The target was the NusG-like N-terminal domain-containing protein from Bacteroidota.

Target sequence: MTKENTWKVVYIASRQEKKVALQLQREEIDHFLPLYKKLSQWSDRKKWVDTPLFNGYLFVRPTDLQRDKILELNGVVAYVRYNKDDAQVQDKEIEIIKTVLSSGYSLETISKPDDFEVGEQVLVTEGPLKGQKVDIIRQNNEKHFLVSFDTLGQSIKIELPYQIFKKRN

Starting minibinder sequence: QSREEYEINRKKALKATDELIKEFSKGKSSESKQILKLFKALKKALEEEDTEETRLAFNVLPQFDDFPNKGPKAQKLEDLIKKVLQ

Predicted starting complex, target first:
Amino acid sequence: MTKENTWKVVYIASRQEKKVALQLQREEIDHFLPLYKKLSQWSDRKKWVDTPLFNGYLFVRPTDLQRDKILELNGVVAYVRYNKDDAQVQDKEIEIIKTVLSSGYSLETISKPDDFEVGEQVLVTEGPLKGQKVDIIRQNNEKHFLVSFDTLGQSIKIELPYQIFKKRN
Amino acid sequence: QSREEYEINRKKALKATDELIKEFSKGKSSESKQILKLFKALKKALEEEDTEETRLAFNVLPQFDDFPNKGPKAQKLEDLIKKVLQ
Repeated sequence: MTKENTWKVVYIASRQEKKVALQLQREEIDHFLPLYKKLSQWSDRKKWVDTPLFNGYLFVRPTDLQRDKILELNGVVAYVRYNKDDAQVQDKEIEIIKTVLSSGYSLETISKPDDFEVGEQVLVTEGPLKGQKVDIIRQNNEKHFLVSFDTLGQSIKIELPYQIFKKRN
Repeated sequence: QSREEYEINRKKALKATDELIKEFSKGKSSESKQILKLFKALKKALEEEDTEETRLAFNVLPQFDDFPNKGPKAQKLEDLIKKVLQ
């Protein structure tokens, strides 16, 4: 049997991402819910909380038979589509997300923020993101690095050591 | 927009969303079921004043052919949500 399944994106009801991921695991449906640890302020302390990297989205790689079954799961709202076709995510994009999450770098997602400036693109030369092109951005007078994912229209802001990417002079 | 205008538009959007929920509750197609779930998510986001969830739900609506974004009710909802998100 030829492997023909592609990564797709589903929109998930608010705060149901982890519950949907558990249902997908029980159904043995190939999926990926990217989570990162975010420091949250509680009334009595700060706590690290596993937080969906892309709020409201979950990646699935269903067979044709599984596609409609996913829509019946509690918390699954719809497939993301472009031009009436299911949005597809490349395997390399999934691997980049996994690499960013396992890198140990501080990160957060952003979608079209109004208060930053995009600078030059640089190539990471060392570490887990070696070979990845990233954009330098400035926000609140601090430099940050951005990896963009066209399919979602979202980006990941990450904190990289400055010395691990190629300078342009 | 003033806080007073925001509250008026949010309450109108909730009412418009409820009307569309009733309309799509009668549908049996996979698309109608998806649209219904999306309107319910939009309603909850509006009730909770969750701007980001309101935006997410609103951005997904245009992908559906059955969404009446070309009809009067859909156009009204679209206009109200745009005001709420200002």

All structures and binding outcomes described here came from computation, not measurement.

The first round placed K37M on the binder, and predicted affinity decreased sharply relative to the starting design, which remained the incumbent. Lys37, on binder helix 2, had packed against target Val77 and hydrogen-bonded to the backbone of target Leu71 and Val76. The variant could not be placed reliably on the target. Methionine has a similar reach but no charged tip to donate hydrogen bonds, which suggested that greasy contact alone was insufficient here.

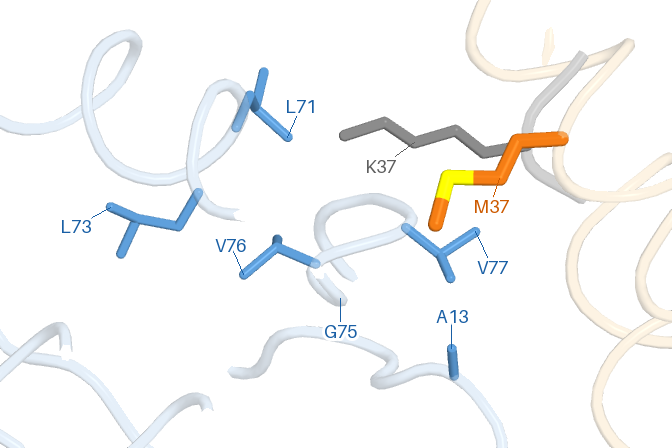
K37M near target Leu71, Val76 and Val77, with the old side chain gray, the new one orange and target residues blue. Dashes in these pictures mark polar contacts in a single prediction; the description keeps to bonds found in a majority of the models.

The S30Y/D50P/Q63N variant's predicted affinity, compared with the incumbent's, was much lower. Binder Ser30 had only grazed target Leu71, loop residue Asp50 had formed a salt bridge with target Arg15, and Gln63 on helix 3 had hydrogen-bonded to the backbone of target Tyr79 and Arg81. No dependable binding arrangement emerged. Proline removed a charge, asparagine shortened a hydrogen-bonding arm and tyrosine added bulk, so any of them could have been responsible.

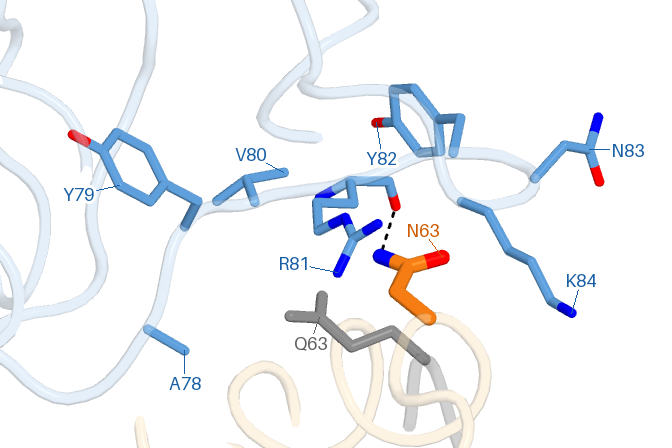
Q63N beside target Tyr79, Val80 and Arg81.

The K37R variant was built from the incumbent and was predicted to be the stronger binder. Arg37 still packed on target Val77 and now hydrogen-bonded to that residue's backbone, replacing lysine's bonds to Leu71 and Val76. Elsewhere, binder Glu48 lost its salt bridge with target Arg15. Taken with the methionine result, this suggested that the site suited a long side chain ending in a positively charged hydrogen-bond donor. K37R was carried forward.

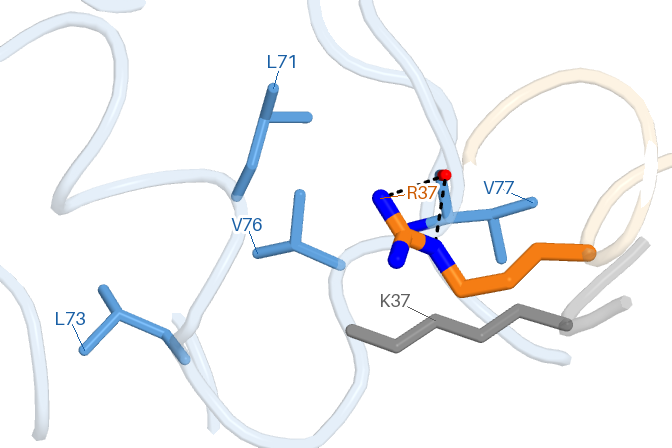
K37R beside target Leu71, Val76 and Val77.

There was reason to expect that Q34K/E53P would make binding far weaker, and it was set aside. Gln34 on binder helix 2 had packed on target Leu71 and Ala78 while hydrogen-bonding to the Tyr79 backbone. Glu53 on binder helix 3 had hydrogen-bonded to target Tyr11 and touched Ser14. The variant's position on the target was uncertain. Lysine cannot accept a hydrogen bond as glutamine can, and proline can disturb a helix, but their effects were not separated.

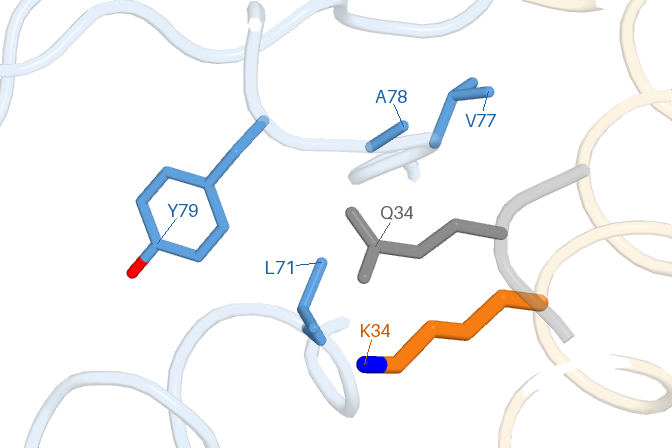
Q34K near target Leu71, Ala78 and Tyr79.

With S30Q/F64L/D65L on the binder, computed affinity decreased, leaving the incumbent in place. Binder Gln30 packed on target Leu71, and binder Glu31 gained a salt bridge with target Arg81. However, Leu64 kept only the target Ala78 contact, whereas phenylalanine had also reached Arg81, and Leu65 gave up aspartate's contact with target Lys84. Binder Glu53 also lost its hydrogen bond to target Tyr11, and binder Leu56 its packing on Tyr57. These losses plausibly outweighed the gains.

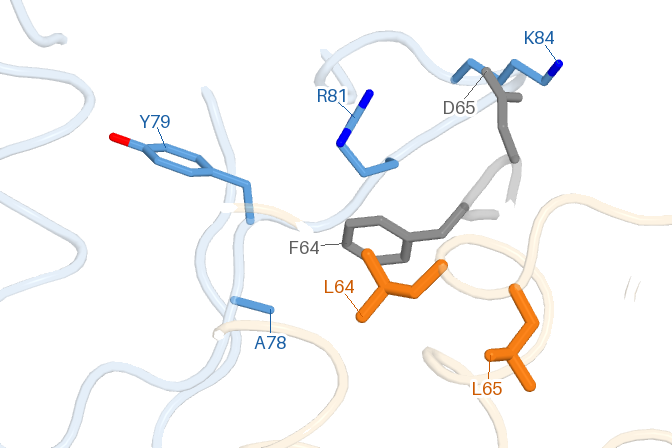
F64L/D65L near target Ala78, Arg81 and Lys84.

The modelled affinity of the Q63R/F64Y variant was higher than the incumbent's. Arg63 retained glutamine's packing and backbone hydrogen bond at target Arg81, and extended to pack on Val80 and bond to the Thr151 backbone. Tyr64, in the binder's adjoining loop, left target Ala78 but stayed against Arg81 and hydrogen-bonded to the Tyr79 backbone. Binder Asn59 also gained a hydrogen bond to target Tyr57. Both new side chains seemed suited to combining packing with polar contact to exposed backbone, and the pair was kept, with the credit shared.

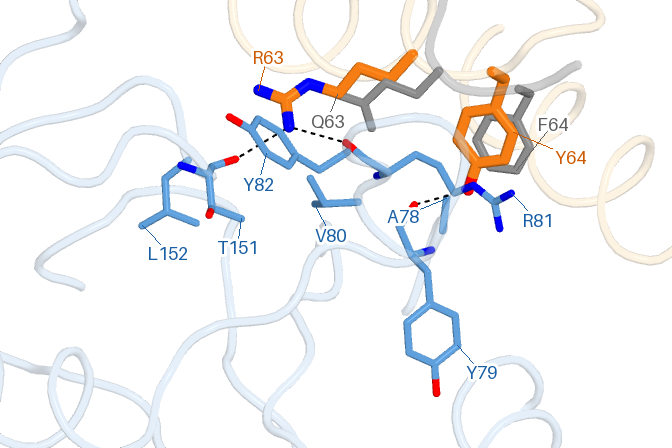
Q63R/F64Y among target Tyr79, Val80, Arg81 and Thr151.

The Q34N variant, built from this new incumbent, was predicted to be much the weaker binder and was dropped. Asn34 preserved the hydrogen bond to the target Tyr79 backbone, but packed on Arg81 instead of Leu71 and Ala78. Binder Arg37 and Ala41 picked up contacts, while Leu38 lost its packing on target Val77, and Asn59 and Arg63 lost hydrogen bonds to target Tyr57 and Arg81. Glutamine's extra methylene apparently mattered: the same amide on a shorter arm did not preserve the surrounding fit.

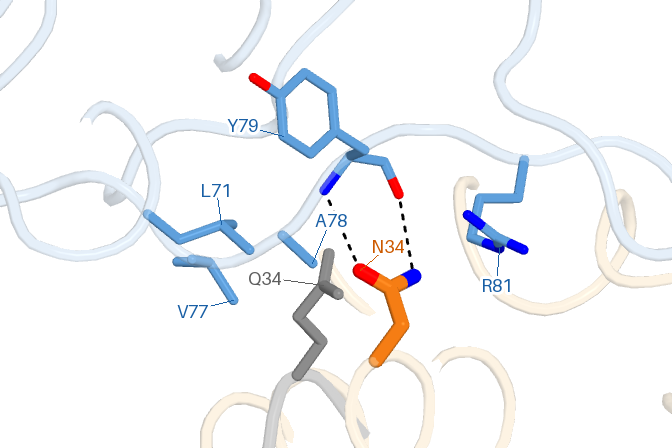
Q34N near target Leu71, Ala78, Tyr79 and Arg81.

L56Q/V60A was expected to weaken binding greatly and was not kept. Both positions lay on binder helix 3, where Leu56 had packed on target Tyr11 and Asn55, and Val60 on Tyr11 and Val80. The variant yielded no trustworthy complex. Making one side chain polar and shrinking the other probably stripped away much of the nonpolar cover over the target's Tyr11 ring.

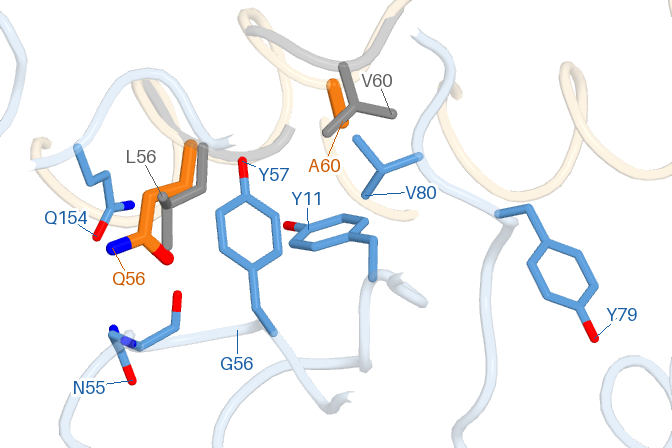
L56Q/V60A laid onto the earlier design's pose, near target Tyr11, Asn55 and Val80.

With R37I/L56N/V60I on the binder, predicted affinity fell far below that of the incumbent, which stood. How this variant would sit was unresolved. Isoleucine could not supply Arg37's hydrogen bond to the target Val77 backbone, asparagine put a polar group where leucine had met target Tyr11, and Ile60 enlarged a side chain already packed against Tyr11 and Val80. The first two echoed earlier losses, but none could be blamed individually.

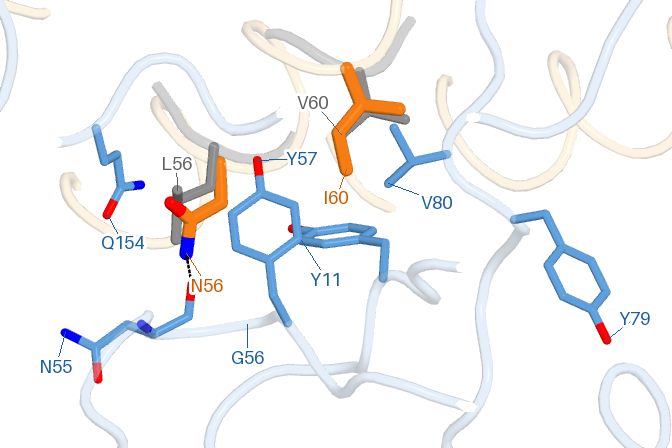
L56N/V60I near target Tyr11, Asn55 and Val80.

The V60T variant's computed affinity was much lower than the incumbent's, so valine stayed. Binder Thr60 still packed on target Tyr11 and Val80, and even added a hydrogen bond to Tyr57. Meanwhile, binder Asn59 lost its own bond to Tyr57, and Arg63 lost its Val80 packing and Arg81 backbone bond. Threonine is nearly valine's shape, so the likely problem was a hydroxyl in a spot that preferred hydrocarbon. A new hydrogen bond need not repay the cost of burying a polar group.

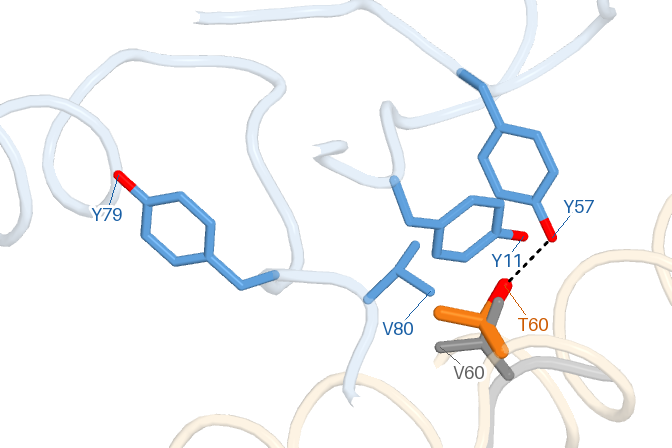
V60T among target Tyr11, Tyr57 and Val80.

The L38I variant was built next and was modelled as the stronger binder, becoming the incumbent. On binder helix 2, Ile38 kept leucine's packing on target Tyr11 and Ala78 but no longer touched Val77. Binder Ala41 gained contact with target Tyr11, Asp65 with Lys84, and Glu31 formed a salt bridge with Arg81, while binder Glu53, Asn59 and Arg63 each lost hydrogen bonding. Branching closer to the backbone may have let the helix settle differently, but this mixed exchange did not clearly explain the gain.

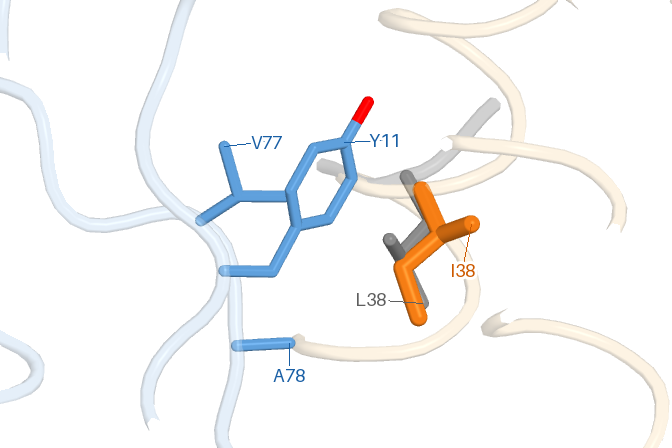
L38I beside target Tyr11, Val77 and Ala78.

There was reason to expect far weaker binding from R37L/A57E/R63Q, which was discarded. No convincing bound structure was obtained. Leucine removed Arg37's ability to bond to the target Val77 backbone, and glutamate placed bulk and charge where binder Ala57 had rested on target Tyr11. Glutamine was shorter than Arg63, which had reached target Thr151, but earlier designs had tolerated it, making the other two mutations likelier suspects.

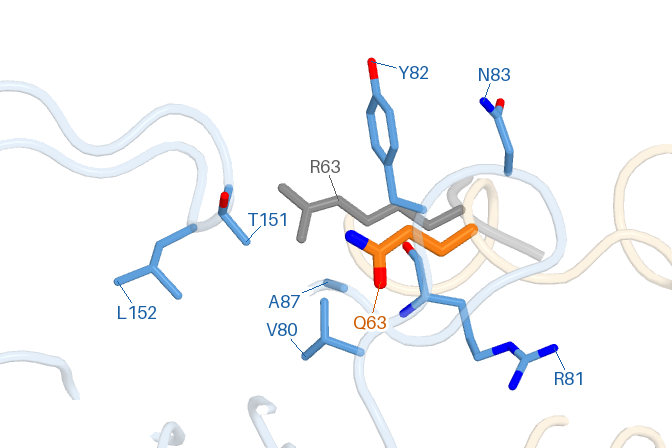
R63Q laid onto the earlier design's pose, near target Val80, Arg81 and Thr151.

With I38Y/L56I/R63Y on the binder, predicted affinity decreased steeply, and the incumbent was retained. Binder Ile38 had packed on target Tyr11 and Ala78, Leu56 on Tyr11, Gly56 and Tyr57, and Arg63 on Val80 and Arg81 while bonding to the Thr151 backbone. The variant had no well-defined placement. The bulky rings may have crowded sites fitted to a compact residue and a flexible one, whereas L56I changed only the branching.

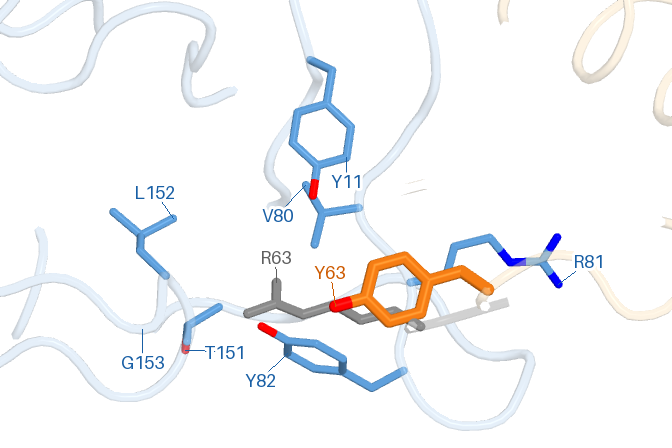
R63Y near target Val80, Arg81 and Thr151.

The L56I/P62I/D65E variant's expected affinity was higher than the incumbent's, and all three mutations were adopted. Binder Ile56 packed on target Tyr11 and Asn55 instead of Tyr11, Gly56 and Tyr57, while binder Val60 took up contact with Tyr57. Glu65 on helix 4 added a salt bridge to the existing packing on target Lys84, perhaps through its longer reach. Position 62 made no lasting target contact before or after, though removing proline may have steadied binder helix 3. No single mutation could be credited, but Ile56 was evidently tolerated, pointing to the tyrosines in the previous round.

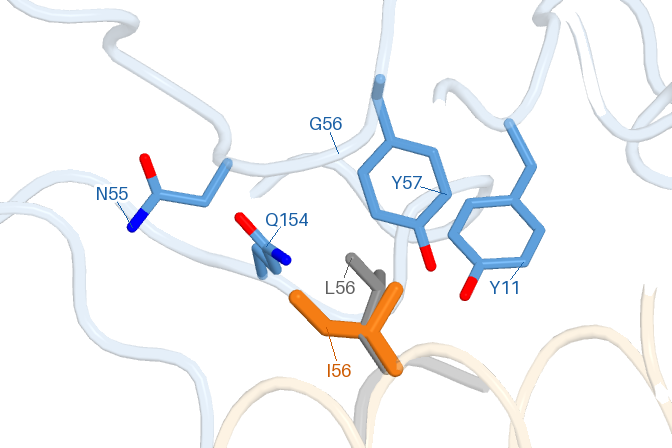
L56I beside target Tyr11, Asn55, Gly56 and Tyr57.

The D18N/F39L variant was predicted to be neither appreciably stronger nor weaker than the incumbent and was not adopted. Neither position, on binder helices 1 and 2 respectively, engaged the target before or after mutation, which probably explained the indifference. Binder Arg37 gained hydrogen bonds to the backbone of target Leu71 and Val76 without evident benefit.

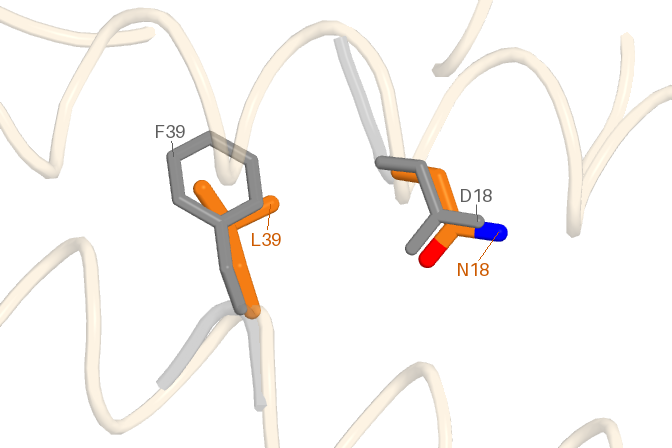
D18N/F39L, with no target residue close enough to be drawn.

D79N was expected to leave binding about the same, and the incumbent stayed. Position 79, on binder helix 5, had no persistent contact with the target as either aspartate or asparagine, so removing its charge apparently cost the interface little.

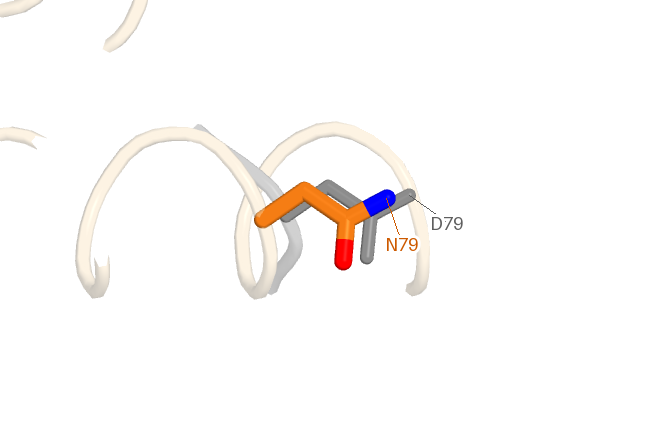
D79N, with no target residue near enough to show.

With E31S on the binder, computed affinity roughly matched the incumbent's, and the mutation was not kept. Glu31 on helix 2 had only brushed target Arg81 in the incumbent, and serine made no sustained contact. Binder Arg37 gained a hydrogen bond to the target Leu71 backbone. The salt bridge that Glu31 had formed in some earlier designs therefore seemed dispensable.

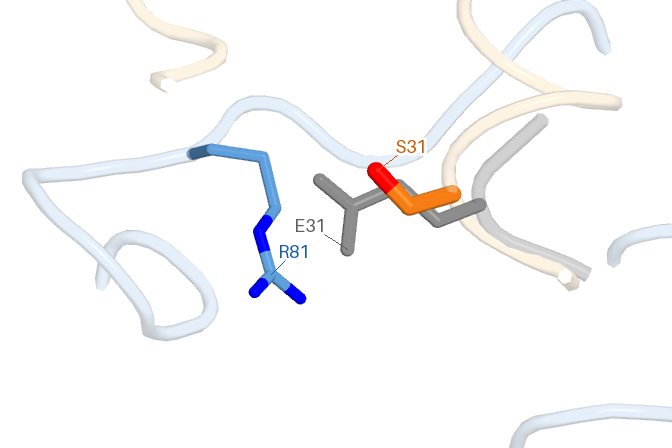
E31S near target Arg81.

The best design overall carried K37R/L38I/L56I/P62I/Q63R/F64Y/D65E. It was predicted to bind far more strongly than the starting design, with a confidently modelled interface.

Final sequence: QSREEYEINRKKALKATDELIKEFSKGKSSESKQILRIFKALKKALEEEDTEETRIAFNVLIRYEDFPNKGPKAQKLEDLIKKVLQ

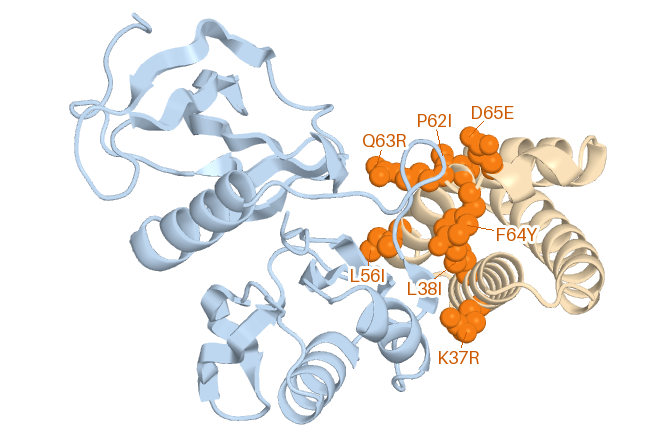
The whole final complex, with the target pale blue, the binder pale orange and side chains that differ from the start shown as orange spheres.

The predictions favored a binder that covered target Tyr11 with small or medium nonpolar side chains: Ile38, Ala41, Ile56, Ala57 and Val60, with Glu53 adding a hydrogen bond. Around that patch, they favored side chains able both to pack and to hydrogen-bond to the target's backbone. Binder Gln34 and Tyr64 bonded to target Tyr79, Arg37 to Val77, and Arg63 to Arg81 and Thr151. Binder Glu65 supplied a negative partner for target Lys84, although its benefit, like those of Arg63 and Tyr64, was seen only in combination.

The clearest things to avoid, judged by single mutations, were a nonpolar replacement at binder position 37, a shorter amide at 34 and a hydroxyl at 60. Combined mutations also cautioned, less conclusively, against polar residues at 56, charge at 57, proline at 50 or 53, and tyrosine at 38 or 63. The changes tried at binder positions 18, 31, 39 and 79 made little predicted difference.